# Shaping an antibody against a DUF3006 domain-containing protein

How do you hold a surface where greasy side chains sit among charged ones? A binder must cover the first kind while giving the second polar partners or room to stay in water. That is the problem posed by this DUF3006 domain-containing protein from an unclassified Thioalkalivibrio. All structures and binding outcomes here are computed predictions, not measurements.

The target: MSIDKPERGMVDAFEGEWARVIMGEPGYESAQIVPRARLPEDTRVGDVMRVWCPKDVPLEQAAFQFDEQETAEARRRIRSKLDRLRQRQT

The starting antibody Fv: VH: QVQLQQSGAELSKPGASVKMSCKASGYTFTSFSMHWIKQRPGQGLEWIGYISPNDGKTEYNQNFKDKATLTADKSSSTAYMELSSLTSEDSAVYYCARNLYGLDYWGQGTTLTVSS VL: DIQLTQSPSSLAVSAGDNVTMSCKSSQSLFLETFNRNALAWYQQKPGQSPKLLIYWASTRQSGVPDRFTGSGSGTDFTLTISRVQVEDLAIYYCHQLPKGSTFGGGTKLEIK

Numbering is sequential along each chain. Antibody residues carry VH or VL, and unprefixed residues are the target's.

Initially, VH S33, VH H35 and VH N99 hydrogen-bond to E17, in a target loop. VH Y101, VL F34 and VL W56 cover the strand residues W18 and I33, while VH S31 meets the helical R38. Each candidate is compared with the baseline, the best design so far.

## VH S31D and VH Y101H

Does binding get worse or better with these mutations? Worse, the model predicts.

In CDR-H1, VH D31 turns a hydrogen bond with R38 into a salt bridge. In CDR-H3, however, VH H101 only brushes W18, losing tyrosine's packing and its hydrogen bond to the I33 backbone. VL L31 also leaves W18. An exposed salt bridge probably cannot repay those losses.

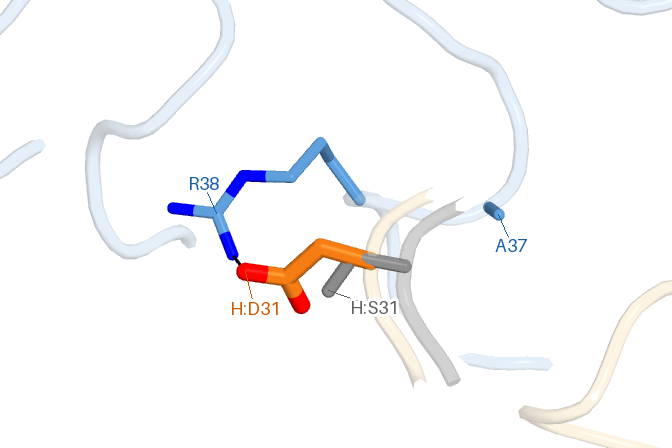
VH S31D near A37 and R38, with the old side chain gray, the new one orange and target residues blue. These views use one predicted model apiece and draw its polar contacts as dashes; some don't hold up in repeat predictions, and the text doesn't count them.

## VH Y50A, VH S52R and VH D55L

Would this CDR-H2 candidate lose grip on the target? Yes, its predicted grip loosens.

VH A50 scarcely reaches E17, which tyrosine lay against, and VH R52 brings positive charge close to R36. VH L55 touches E41 as aspartate did. Lost cover and charge repulsion are both plausible costs.

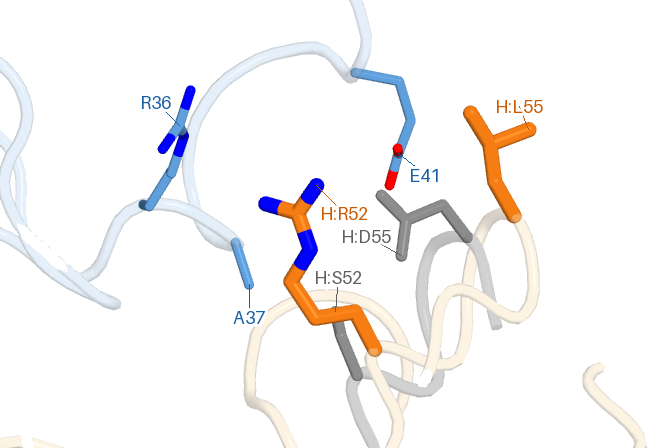
VH S52R and VH D55L with R36, A37 and E41.

## VH S33D and VH Y101L

After these mutations, does the antibody bind more or less avidly? Far less avidly, by prediction.

The model cannot place this candidate reliably, so its contacts are unknown. Aspartate would put negative charge where VH S33 bonded to E17, and leucine lacks the ring and hydroxyl that VH Y101 used against W18 and I33.

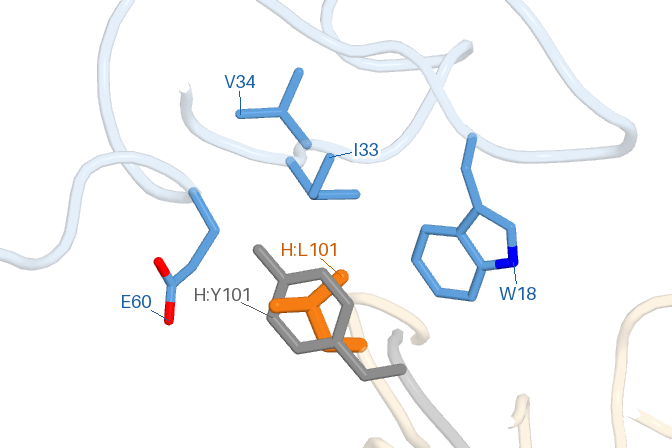
VH Y101L with W18, I33, V34 and E60.

## VH L100N, VL R36K and VL L97Q

Which direction does the affinity move here? Upward, in the model.

VH N100 keeps the backbone hydrogen bond to W18 but gives up leucine's packing with P35 and E60, and VH Y101 now reaches P35. In CDR-L1, VL K36 rests against I33, which arginine only grazed. In CDR-L3, VL Q97 still touches W18. A polar residue may suit the neighborhood of E60, though no mutation can be credited alone. All three enter the baseline.

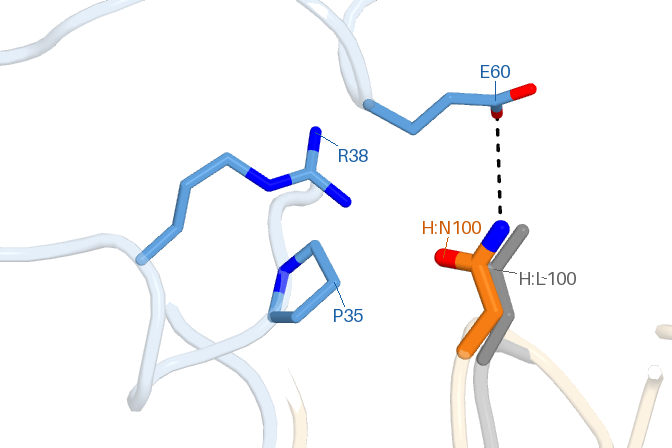
VH L100N with P35, R38 and E60.

## VH H35K and VL Q97L

Can you tell whether binding gets worse or better? Worse, according to the prediction.

VH K35 replaces histidine's hydrogen bond to E17 with a salt bridge, but VH S33 and VH Y50 lose their hold on that glutamate. The restored VL L97 still meets W18, and VL T33 gains bonds to E15. Lysine may disrupt a pocket already fitted to E17.

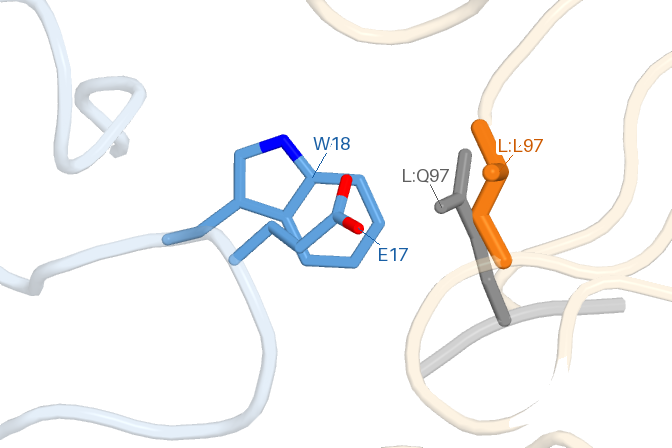
VL Q97L beside E17 and W18.

## VH F32W and VH N54K

If this candidate were made, would it lose grip? No, its grip is expected to tighten.

VH F32 only skims A37, R38 and E60 in the baseline, whereas the larger VH W32 lies against R38 and Q61. VH K54 preserves asparagine's hydrogen bonds to the A37 and L39 backbone and extends to E41, where positive charge should be welcome. Added reach plausibly explains the gain, and both mutations are kept.

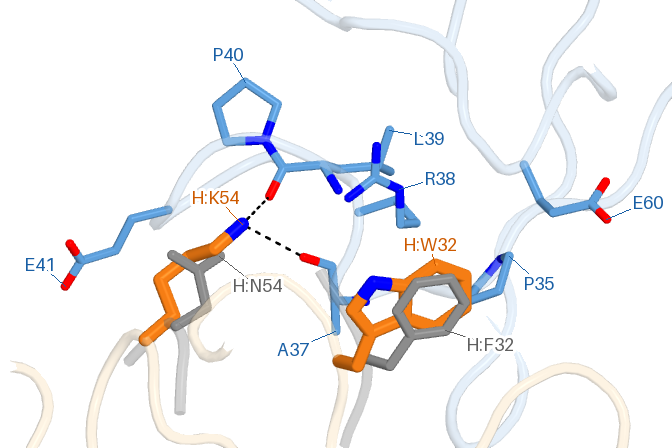
VH N54K and VH F32W with A37, R38, L39, E41 and E60.

## VH K54L, VH Y101R and VL P98W

Does this candidate bind more or less avidly? Much less avidly, the model suggests.

No dependable complex emerges. Leucine cannot supply lysine's side-chain hydrogen bonds, and arginine replaces a tyrosine that by now spans W18, I33, V34, P35 and E60. Tryptophan may crowd the turn at E15, G16 and W18 where VL P98 sat.

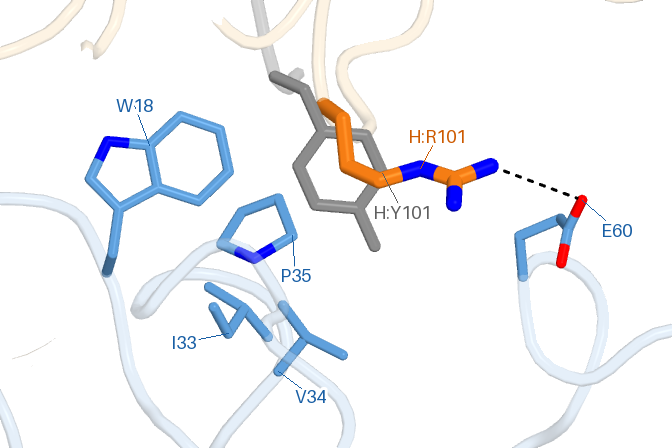
VH Y101R with W18, I33, V34, P35 and E60.

## VH S31G and VL E32S

Which way does the predicted affinity move? Upward.

VH G31 surrenders serine's hydrogen bond and packing with R38, yet VH W32 gains P35 and VH K54 gains A37. VL S32 lightly touches R20, where glutamate had no lasting target contact. Glycine may let its neighbors settle closer, although the VL change could also contribute. Both join the baseline.

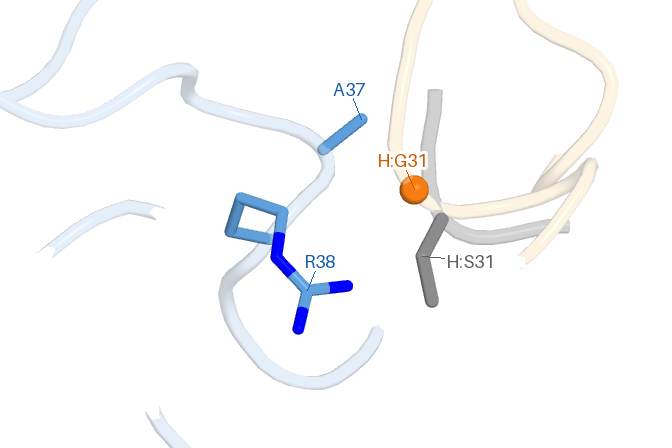
VH S31G near A37 and R38.

## VH D55F and VL W56F

Is binding worse or better with these phenylalanines? Worse, as modelled.

VH F55 spreads over R36, A37 and E41, where aspartate just grazed E41. In CDR-L2, VL F56 still meets W18 and I33. But VH K54 loses E41, VH Y101 loses W18, and VL T33 loses a hydrogen bond to E15. The new packing seems to cost more useful contacts.

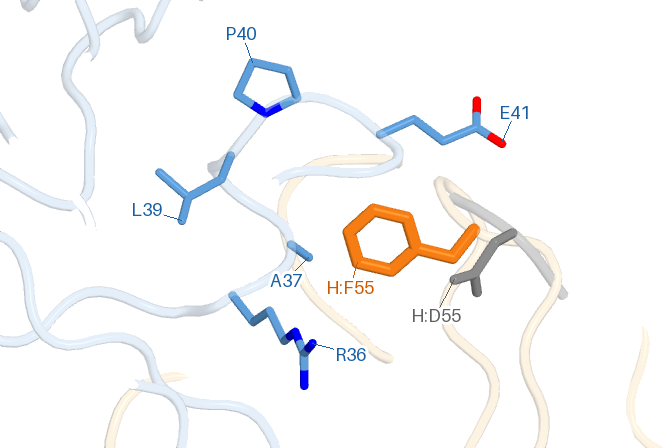
VH D55F with R36, A37 and E41.

## VH W32S, VL L31N and VL W56I

Would these mutations loosen the grip? Yes, the predicted grip loosens greatly.

The model finds no trustworthy arrangement. VH W32 covered P35, R38 and Q61, VL L31 covered E15 and W18, and VL W56 covered W18 and I33. Smaller or more polar replacements probably remove too much nonpolar surface at once.

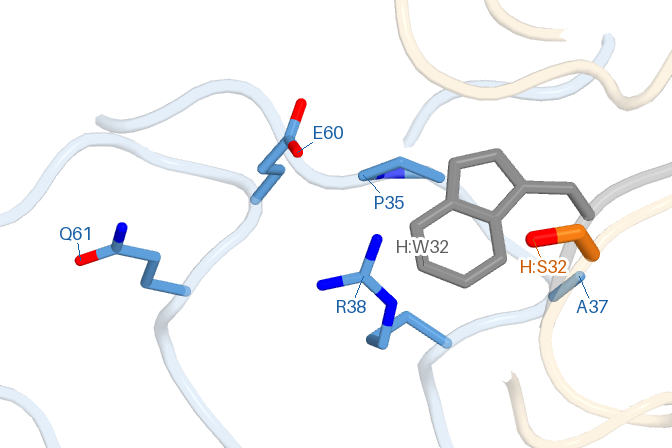
VH W32S with P35, R38 and Q61.

## VH G31S and VH D55L

Does the antibody now bind more or less avidly? Less avidly, the calculation indicates.

VH S31 recovers its hydrogen bond to R38, and VH L55 presses against E41. Meanwhile, VH W32 loses P35 and VH K54 loses A37, the very contacts that arrived with glycine. This supports the idea that glycine makes room, though leucine beside a glutamate may share the blame.

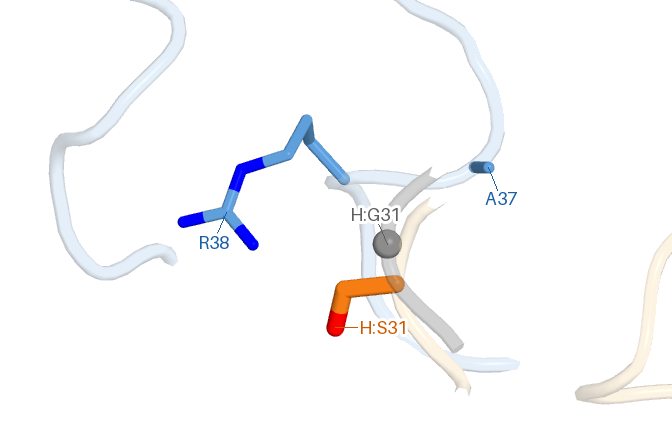
VH G31S near A37 and R38.

## VH S33V, VH S52A and VH K54R

Where does the affinity go with these mutations? Steeply downward, in the prediction.

VH V33 lacks serine's hydroxyl and loses the hydrogen bond to E17. VH A52 drops a faint touch on A37. VH R54 keeps the backbone bonds to A37 and L39 but loses lysine's packing with A37 and E41. A branched, nonpolar side chain may fit poorly beside E17.

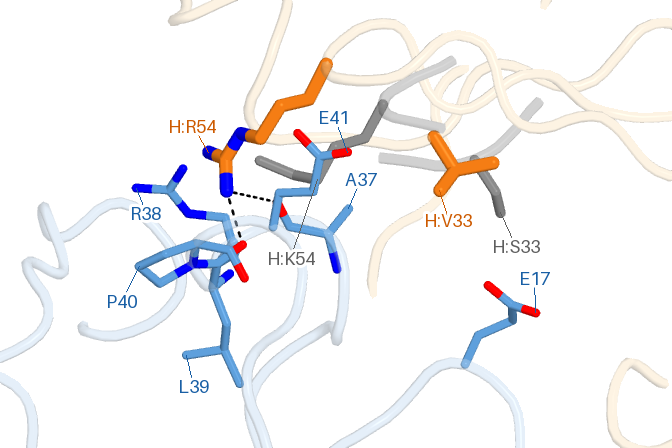
VH K54R and VH S33V with E17, A37, L39 and E41.

## VL K36Y and VL P98N

Would you expect worse or better binding? Far worse is the prediction.

VL K36 lay against I33, and VL P98 against G16 and W18. The candidate cannot be positioned with confidence, so contacts do not explain the result. Losing proline's rigidity could reshape CDR-L3, and tyrosine could be too bulky beside I33.

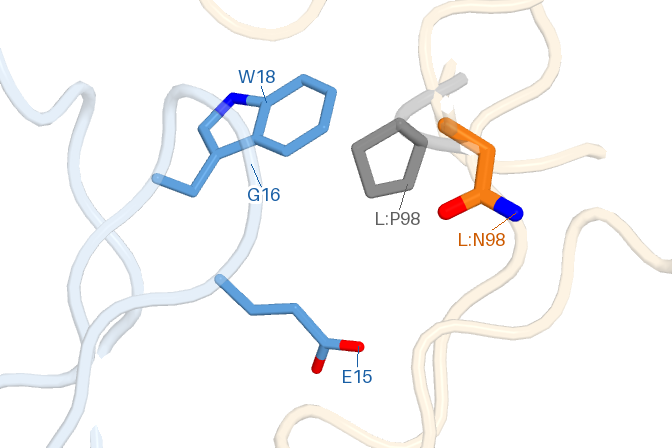
VL P98N with E15, G16 and W18.

## VH G31H and VH Y101L

Would this candidate lose grip? Yes, its modelled grip weakens.

VH H31 gains packing with R38. VH L101, however, touches only I33, giving up W18, V34, P35 and E60, along with hydrogen bonds to E60 and the I33 backbone. Tyrosine's combination of broad ring and polar tip appears hard to replace.

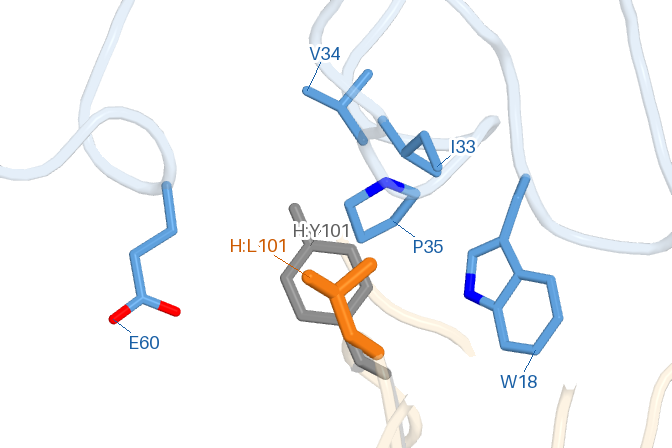
VH Y101L with W18, I33, V34, P35 and E60.

## VH T28W, VH S33Y and VH N100R

After these mutations, is binding more or less avid? Far less avid, the model predicts.

VH W28 only grazes R38, like threonine. VH Y33 trades the E17 hydrogen bond for packing with E17 and A37. VH R100 keeps the backbone bond to W18 and makes a salt bridge with E60, to which asparagine had come to hydrogen-bond. VH K54 loses A37, and VL T33 its bond to E15. The added bulk may disturb the fit.

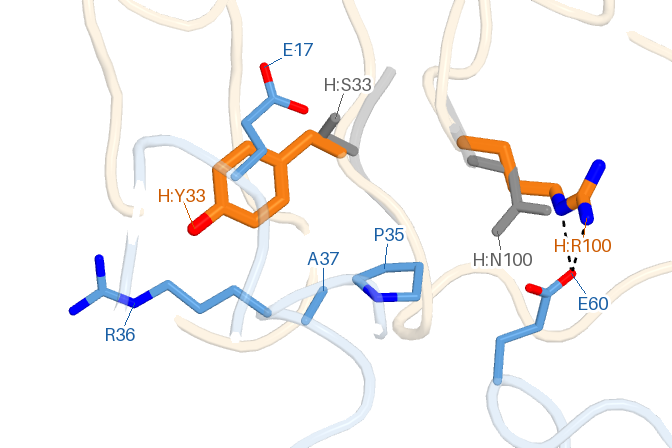
VH N100R and VH S33Y with E17, A37 and E60.

## VH S33G and VH Y50H

Which direction does the affinity move with this pair? Nowhere much; the prediction stays about level.

VH G33 loses the hydrogen bond to E17, but VH H50 covers that glutamate as tyrosine did, and VH H35 and VH N99 close in. Since candidates with aspartate, valine or tyrosine at VH 33 fared far worse, smallness may matter more there than the bond. The baseline stands.

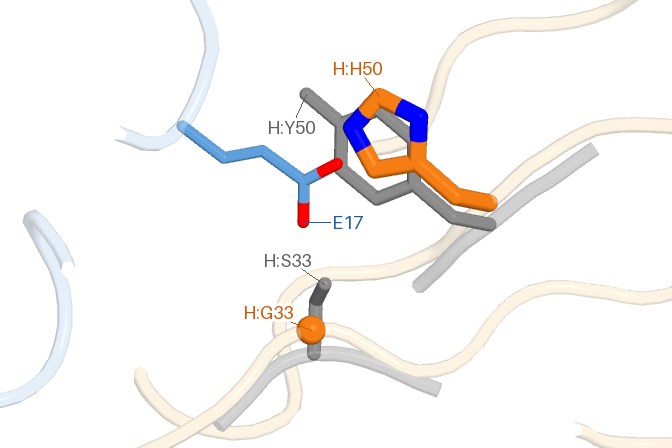
VH Y50H and VH S33G around E17.

## What this target wants from a binder

The best design carries VH S31G, VH F32W, VH N54K, VH L100N, VL E32S, VL R36K and VL L97Q. It is predicted to bind far better than the start, with a confidently modelled interface.

Its sequence: VH: QVQLQQSGAELSKPGASVKMSCKASGYTFTGWSMHWIKQRPGQGLEWIGYISPKDGKTEYNQNFKDKATLTADKSSSTAYMELSSLTSEDSAVYYCARNNYGLDYWGQGTTLTVSS VL: DIQLTQSPSSLAVSAGDNVTMSCKSSQSLFLSTFNKNALAWYQQKPGQSPKLLIYWASTRQSGVPDRFTGSGSGTDFTLTISRVQVEDLAIYYCHQQPKGSTFGGGTKLEIK

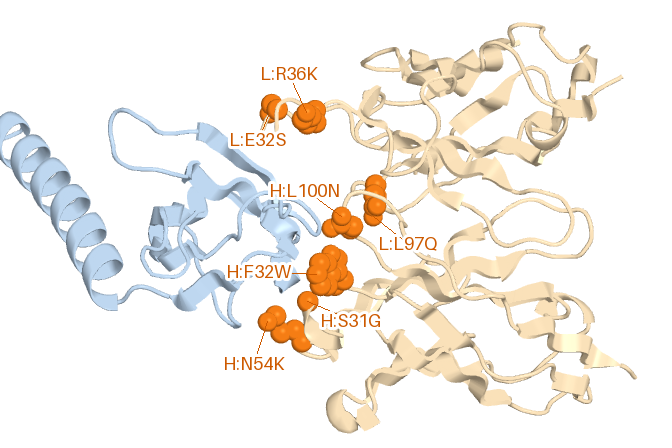
The final complex, with the target pale blue, the binder pale orange and side chains that differ from the start as orange spheres.

Because mutations came in groups, preferences at single positions are inferences. The predictions favor broad cover of W18 and I33 by the aromatic VH Y101, VL F34 and VL W56, supported by VL L31, VL K36, VL Q97 and VL P98. Around E17, they favor hydrogen bonding from VH H35 and VH N99, a small residue at VH 33 and a ring at VH 50.

Along the stretch from P35 to E41, they favor glycine at VH 31, tryptophan at VH 32 and lysine at VH 54, with the compact, polar VH N100 nearby facing E60.

They argue against replacing VH Y101 or VL P98, enlarging VH 33, putting hydrophobic residues at VH 55 or bringing positive charge near R36. They also caution against chasing salt bridges: every candidate that gained one, with R38, E17 or E60, lost other contacts and is predicted to bind less well.